Researcher: An asparagine sits in a loop just past a helix, near paired tryptophans and a strip of charged side chains. That is our site on a DUF167 domain-containing protein from Chaetomiaceae, and the binder is a nanobody, numbered sequentially along its chain.

The target is MASRAIWYELAAKQAARNTLFLRCDITTGAPTSRQGIIAITEPAIKISVAAPARERRANHAVVKVLAEALNLRESNVQIIRGIKSRVKTFTAQGWWIDEPGEDRCLRRVLEYLEEARLNGGRRR

The starting nanobody is QVQLQESGGGLVQPGGSLRLSCAASGLTGSIRNMGWFRQAPGKEREFVAMIFGRTGSADYADSVKGRFTISRDNGKNTVYLQMDSLKPEDTAVYYCAAESRGSGSGSYGYGFDSWGQGTQVTVSS

The predicted pose of the binder on its target:
């Protein structure tokens, strides 16, 4: 059933790019030193941001966290659902997402997110 | 600044093997991941393989799976690309690349911000 935190849709023919979807559960108002990916769970990627609980600032902070983790430009990461909610869905696009193979893409996503999670406490 | 030096390219017959090496120097503590790309004449640079610096996991382009193996030394500053069962379509300049933490290098969609000079691999009868 299920909602999953991370899923992938192949491009429709011709013009579309492959799209990665990321369901996130956001905590706002964290200390700057604790901003980042906190946990990767089945229903959601848990993310903490320093930005206040104001929708534009919090959403942008999450875009920055995700783009850095996935090694993408910020313009390649967009919020598509949950603009005013703690649970939000983002899309991501990029060269390694466009490569064929859903399993390979999801493996890379998990590697990137886990690296970001493990590195979050080292930015002092 | 990270600097990368490839070696091991050459001429080989179809079915042969080569091993490429890439040594990283400079600010190597910032390296997140390392990988290999290649560019054949008249074609765009394409992904070949990468190794994740934290876990040592590898990822490969479909065209090389089962034939190429990326690995690294214990110091994690040198990566290797073992290329077996080489085919004429593997002919290209092979580039080592490194991805640094916090680089913002996603500006070009690849995420790799440091590149070597390239080493030529030619597979020909």
């Amino acid at each position: 059933m299920a909602s999953r935190a991370i899923w992938y849709e192949l491009a429709a023919k011709q013009a579309a790019r492959n799209t990665l979807f990321l369901r996130c559960d956001i905590t706002t108002g964290a200390p700057t030193s604790r901003q980042g990916i906190i946990a990767i769970t089945e229903p959601a990627i848990k993310i903490s941001v320093a930005a206040p609980a104001r929708e534009r600032r919090a959403n942008h902070a999450v875009v920055k966290v995700l783009a850095e983790a996935l090694n993408l430009r910020e313009s390649n990461v967009q919020i598509i659902r949950g603009i005013k909610s703690r649970v939000k869905t983002f899309t991501a696009q990029g060269w390694w997402i466009d490569e064929p193979g859903e399993d390979r893409c999801l493996r890379r996503v998990l590697e990137y997110l886990e690296e970001a999670r493990l590195n979050g406490g080292r930015r002092r | 600044q990270v600097q990368l030096q490839e070696s091991g390219g050459g001429l080989v017959q179809p079915g042969g093997s080569l091993r490429l090496s890439c040594a990283a120097s400079g600010l190597t503590g910032s390296i997140r991941n390392m990988g290999w790309f290649r560019q054949a004449p008249g074609k765009e640079r394409e992904f070949v393989a990468m190794i994740f610096g934290r876990t040592g996991s590898a990822d490969y382009a479909d065209s090389v799976k089962g034939r190429f193996t990326i690995s690294r030394d214990n110091g994690k500053n040198t990566v290797y690309l073992q290329m077996d069962s080489l085919k004429p379509e593997d002919t290209a300049v092979y580039y080592c690349a490194a991805e640094s933490r916090g680089s913002g290098s996603g500006s070009y969609g690849y995420g790799f911000d440091s590149w070597g000079q390239g080493t030529q691999v030619t597979v020909s009868s």

Modeller: Its CDR1 and CDR2 face the charged helix, while CDR3 reaches the target's Asn71 and Trp95. Nothing here is measured: every structure and change in binding comes from computation.

Researcher: What does Phe52Arg + Gly106Leu + Tyr110Trp do?

Modeller: The predicted effect is strongly negative. In CDR2, Phe52 lies against the target's Arg108 and Glu111, and in CDR3, Tyr110 rests on its Trp95 while Gly106 grazes its Arg73. The variant has no reliable pose, so blame is hard to assign.

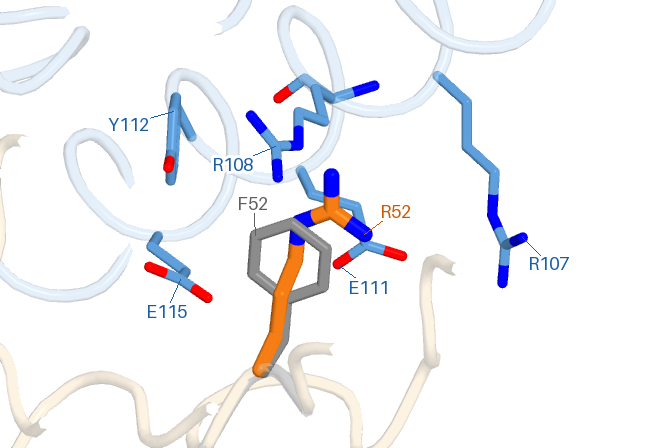
Phe52Arg near target Arg108 and Glu111, with the old side chain gray, the new one orange and target residues blue. Dashes in these pictures mark polar contacts in a single prediction; the text follows the consensus of the predictions, so the two can differ.

Researcher: And Phe52His + Ser107Arg?

Modeller: It is predicted to bind far more weakly than the start, with no dependable placement. Ser107 in CDR3 has no steady contact to lose. Histidine may cover the target's side-chain stems less well than phenylalanine.

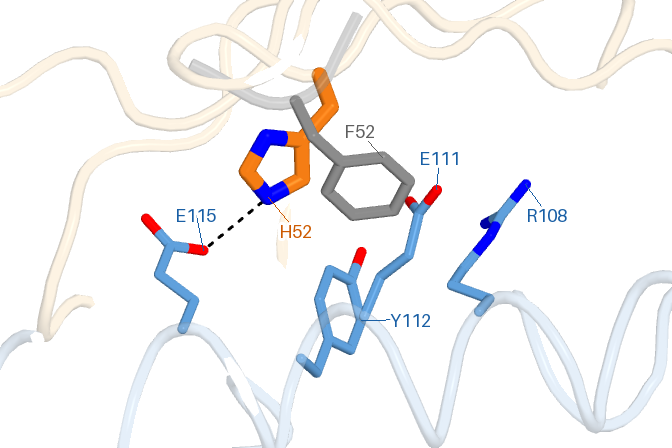
Phe52His beside target Arg108 and Glu111.

Researcher: What about Phe52Thr + Ala58Thr + Gly106Asp?

Modeller: That is predicted to be highly damaging, and the pose is uncertain. Threonine removes the aromatic ring, though the added bulk at Ala58, a CDR2 residue skimming the target's Arg107, could also matter.

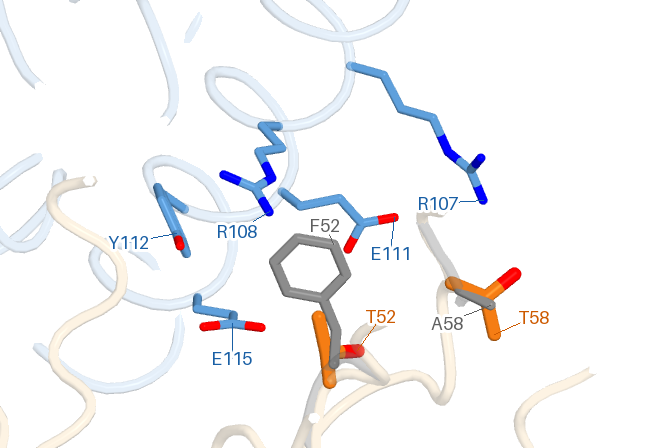
Phe52Thr + Ala58Thr on the earlier pose, near target Arg107, Arg108 and Glu111.

Researcher: Phe52His + Ala58Gly?

Modeller: The predicted effect is again strongly negative, without a credible complex. Ala58 has little contact to give up, so suspicion falls on losing Phe52, though glycine could loosen the loop.

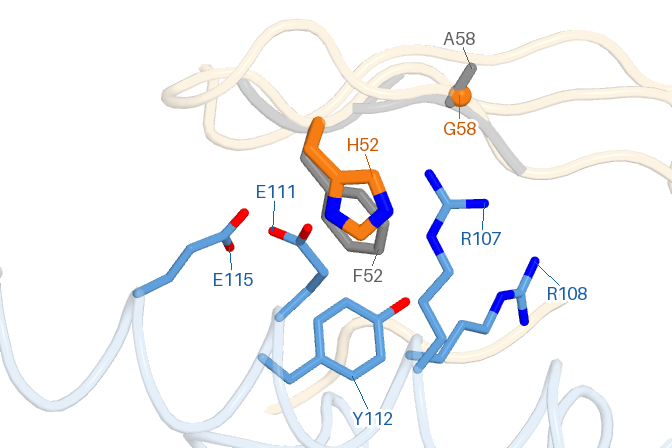
Phe52His + Ala58Gly on the earlier pose, near target Arg107, Arg108 and Glu111.

Researcher: How does Arg32Gly + Asn33Asp + Arg54Met + Ser107Arg fare?

Modeller: It is predicted to be severely deleterious, with no settled pose. Arg32 in CDR1 hydrogen-bonds to the target's Ala69 backbone, leans on Tyr112 and pairs with Glu115, which CDR2's Arg54 also touches. Removing both arginines and adding an aspartate probably suits this acidic patch poorly.

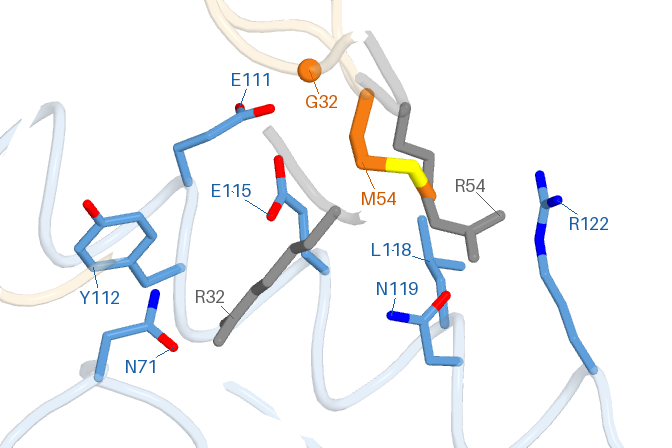
Arg32Gly + Arg54Met near target Tyr112 and Glu115.

Researcher: What of Gly106Ala + Ser107Gly?

Modeller: This is predicted to bind more tightly and becomes the running best. Where glycine only grazed the target, Ala106 nestles against Asn71 and Trp95 and makes a backbone hydrogen bond with Asn71. The binder's Ser103 and Ser105 also bond to that asparagine, suggesting a better-seated CDR3.

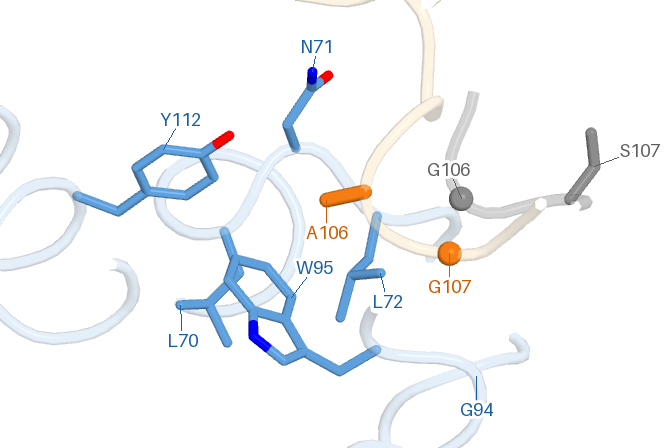
Gly106Ala + Ser107Gly near target Asn71 and Trp95.

Researcher: On that background, Met50Tyr + Gly104Tyr?

Modeller: The predicted effect is negative. CDR2's position 50 loses its contact with the target's Arg108. Tyr104 in CDR3 reaches the target's Arg73, but binder residues 104 to 106 give up hydrogen bonds to Asn71.

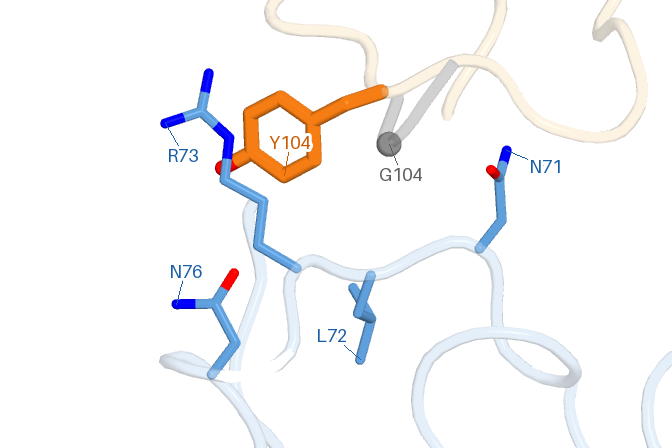
Gly104Tyr near target Asn71 and Arg73.

Researcher: Then Phe52Leu + Arg101Phe + Gly102Ser + Gly111Ser?

Modeller: It is predicted to bind much more weakly, and cannot be placed with confidence. Besides losing Phe52, it removes the salt bridge from CDR3's Arg101 to the target's Glu115 and replaces glycines beside its Asn71 and Trp96.

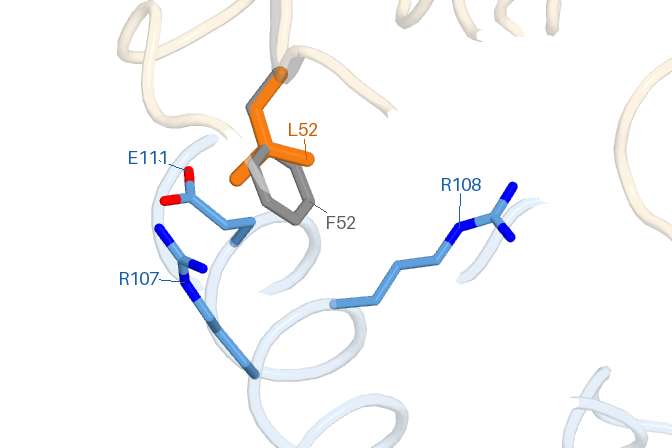
Phe52Leu on the earlier pose, near target Arg108 and Glu111.

Researcher: And Phe52Leu + Tyr110Phe?

Modeller: That is predicted to be damaging. Leucine keeps the target's Glu111 but no longer covers Arg108. Phe110 shifts its backbone bond from the target's Trp96 to Trp95 and touches its Glu99, while the binder's Arg101 loses its salt bridge.

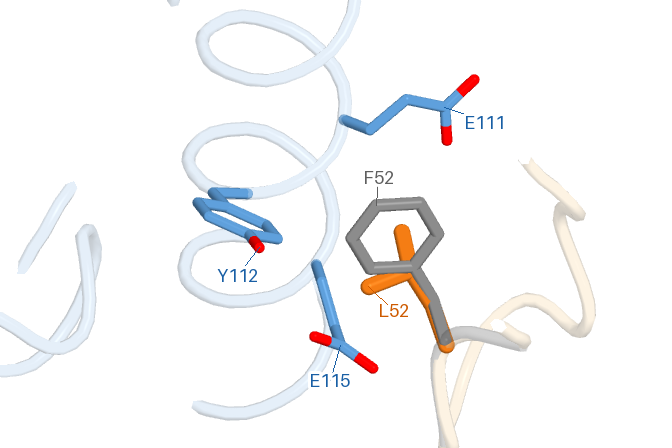
Phe52Leu near target Glu111, Tyr112 and Glu115.

Researcher: What does Thr55Ala + Ala58Gly + Ser100Asp + Ala106Ser give?

Modeller: A strongly negative predicted effect, with no trustworthy pose. Alanine cannot keep the hydrogen bond from CDR2's Thr55 to the target's Glu111. Ser100 and Ala106 both bond to the target's Asn71 through their backbones, so CDR3 may be disturbed too.

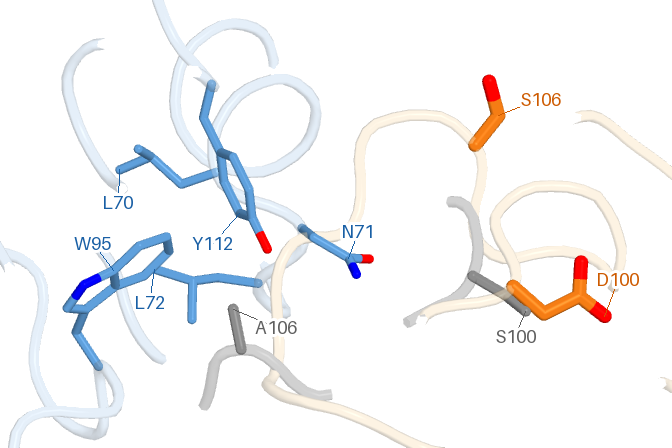
Ser100Asp + Ala106Ser on the earlier pose, near target Asn71 and Trp95.

Researcher: Arg32Tyr + Asn33Met + Met50Trp + Ser103Gln?

Modeller: The variant is predicted to bind more weakly. Tyr32 keeps the bond to the target's Ala69 but cannot form a salt bridge with Glu115. Trp50 trades the target's Arg108 for Arg104, Met33 makes only glancing contact, and Gln103 loses serine's side-chain bond to Asn71.

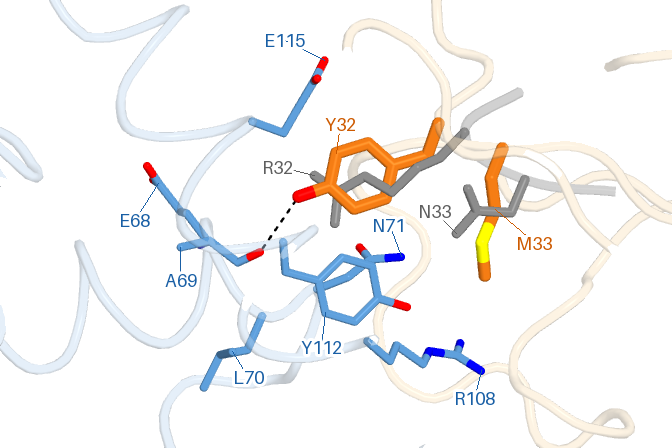
Arg32Tyr + Asn33Met near target Ala69, Tyr112 and Glu115.

Researcher: How about Asn33Met + Ser57Glu + Gly104Tyr?

Modeller: It is predicted to be neutral, so the running best stays. Met33 in CDR1 settles on the target's Arg108, and Tyr104 meets Arg73 while holding Asn71. CDR2's Glu57 hardly engages. Lost bonds from the binder's Tyr60 and Asp62 to the target's Arg104 may offset the gains.

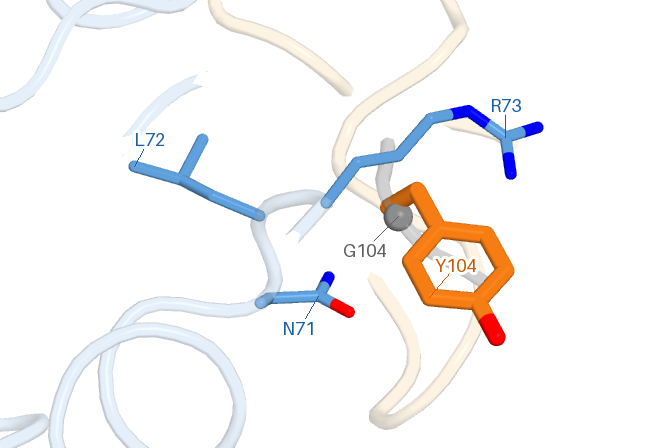
Gly104Tyr beside target Asn71, Leu72 and Arg73.

Researcher: And Asn33Met + Met50Tyr + Thr55Ser + Gly104Tyr?

Modeller: This is predicted to be beneficial, and is carried forward. Met33 covers the target's Arg108 as Tyr50 moves to Arg104, and Ser55 preserves the hydroxyl bond to Glu111. Tyr104 lies along the target's Leu72 and Arg73 and keeps its backbone bond to Asn71. The same tyrosines were unfavorable as a pair, so Met33 may be filling in for Met50, although Ser55 could contribute.

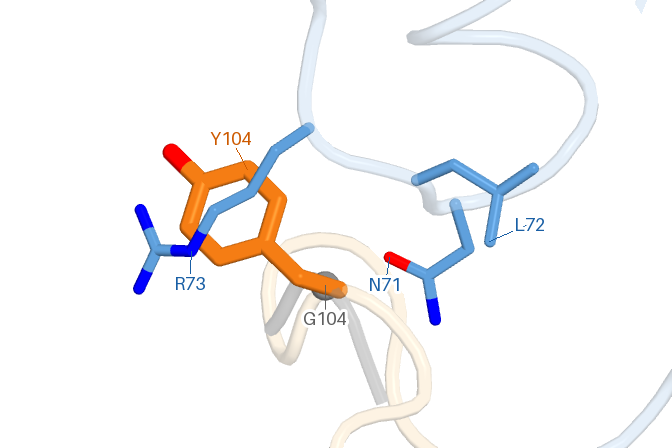
Gly104Tyr with target Asn71, Leu72 and Arg73.

Researcher: From there, Phe52His + Arg101Leu + Gly107Trp + Tyr110Lys?

Modeller: The prediction is severely deleterious, leaving the pose unresolved. Phe52 and the Arg101 salt bridge both go. Tyr110 now hydrogen-bonds to the target's Arg104 and Arg108, where lysine might be repelled, and the new tryptophan may crowd its Trp95.

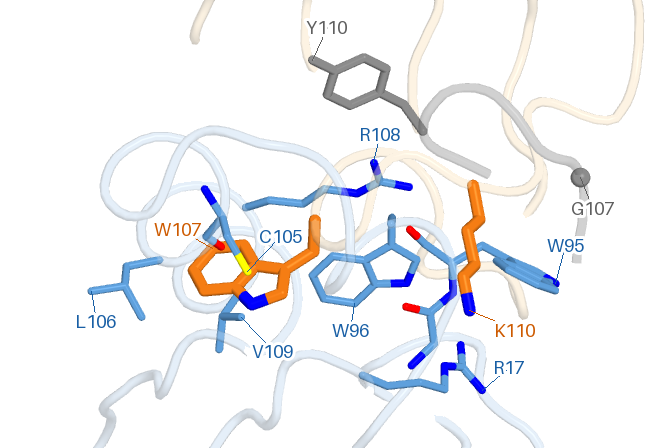
Gly107Trp + Tyr110Lys on the earlier pose, near target Trp95, Trp96 and Arg108.

Researcher: What about Gly53Leu + Asp59Glu + Ala106Glu?

Modeller: It is predicted to be advantageous and becomes the running best. Glu106 exchanges alanine's backbone bond to the target's Trp95 for a salt bridge with Arg73. In CDR2, Glu59 keeps aspartate's contact with the target's Arg104 and salt bridge to Arg107, while position 53 still has no steady contact. The new charge pair is a plausible cause, but is not isolated.

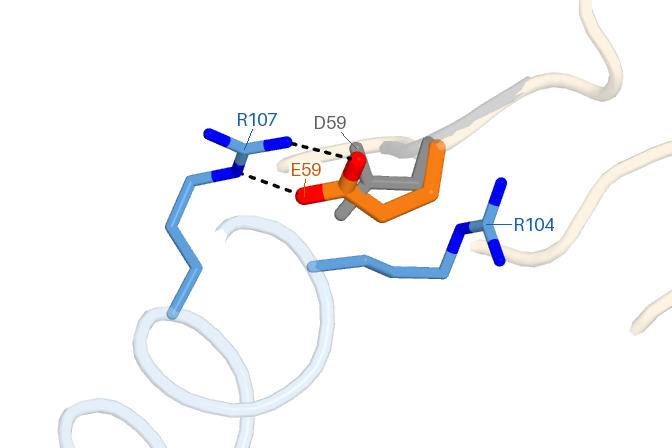
Asp59Glu beside target Arg104 and Arg107.

Researcher: Phe52Trp + Glu99Lys + Ser100Arg + Ser103Ile?

Modeller: The predicted effect is strongly negative. The binder shifts, with Trp52 leaving the target's Arg108 for Tyr112 and Glu115, and Met33 and Tyr50 losing their arginine contacts. In CDR3, Lys99 drops the bond to the target's Tyr112, and Arg100 and Ile103 stop bonding to Asn71.

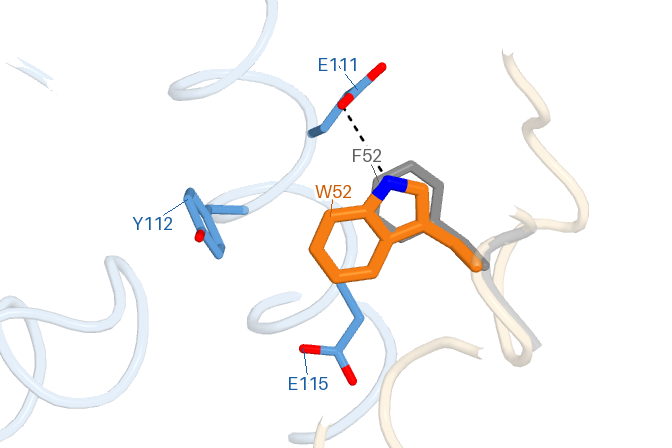
Phe52Trp near target Glu111, Tyr112 and Glu115.

Researcher: And Phe52Asn + Glu59Asp + Ser103Tyr?

Modeller: It is predicted to bind far more weakly, with no convincing pose. Aspartate served at 59 before, so the likelier causes are the lost Phe52 ring or a bulky tyrosine where Ser103 bonds to the target's Asn71.

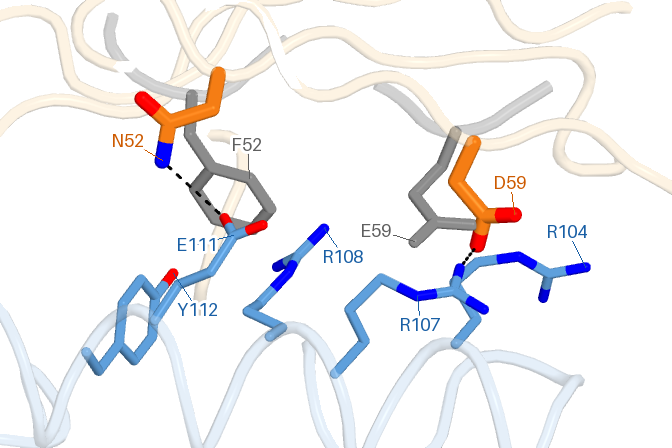
Phe52Asn + Glu59Asp near target Arg104, Arg107, Arg108 and Glu111.

Researcher: Which design is best overall?

Modeller: The one from the Gly53Leu + Asp59Glu + Ala106Glu step, predicted to bind far more tightly than the start, with a confidently modelled interface.

Its sequence is QVQLQESGGGLVQPGGSLRLSCAASGLTGSIRMMGWFRQAPGKEREFVAYIFLRSGSAEYADSVKGRFTISRDNGKNTVYLQMDSLKPEDTAVYYCAAESRGSYSEGYGYGFDSWGQGTQVTVSS

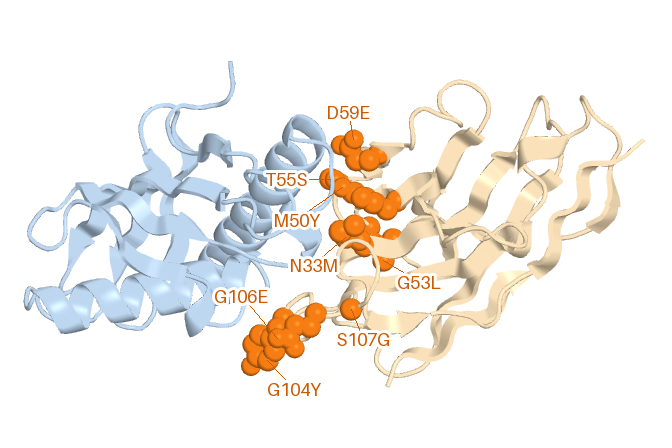
The final complex, with the target pale blue, the binder pale orange and side chains that differ from the start as orange spheres.

Researcher: So what does this target want from a binder?

Modeller: The predictions favor a CDR3 that surrounds the target's Asn71 with hydrogen bonds, using Glu99, the loop's backbone and small serines at 103 and 105. Tyr104 and Glu106 then meet the target's Arg73.

Along the helix, they favor Met33, Tyr50 and Phe52 over the stems of the target's Arg104 and Arg108, with hydroxyls at 55 and 57 for its Glu111. Charges should be complementary: Arg32 and Arg101 for the target's Glu115, and an acid at 59 for its Arg107.

They argue against removing those binder arginines, putting bulk at 103, or replacing Phe52. Every variant lacking that phenylalanine is predicted to bind more weakly, though each carries other replacements too.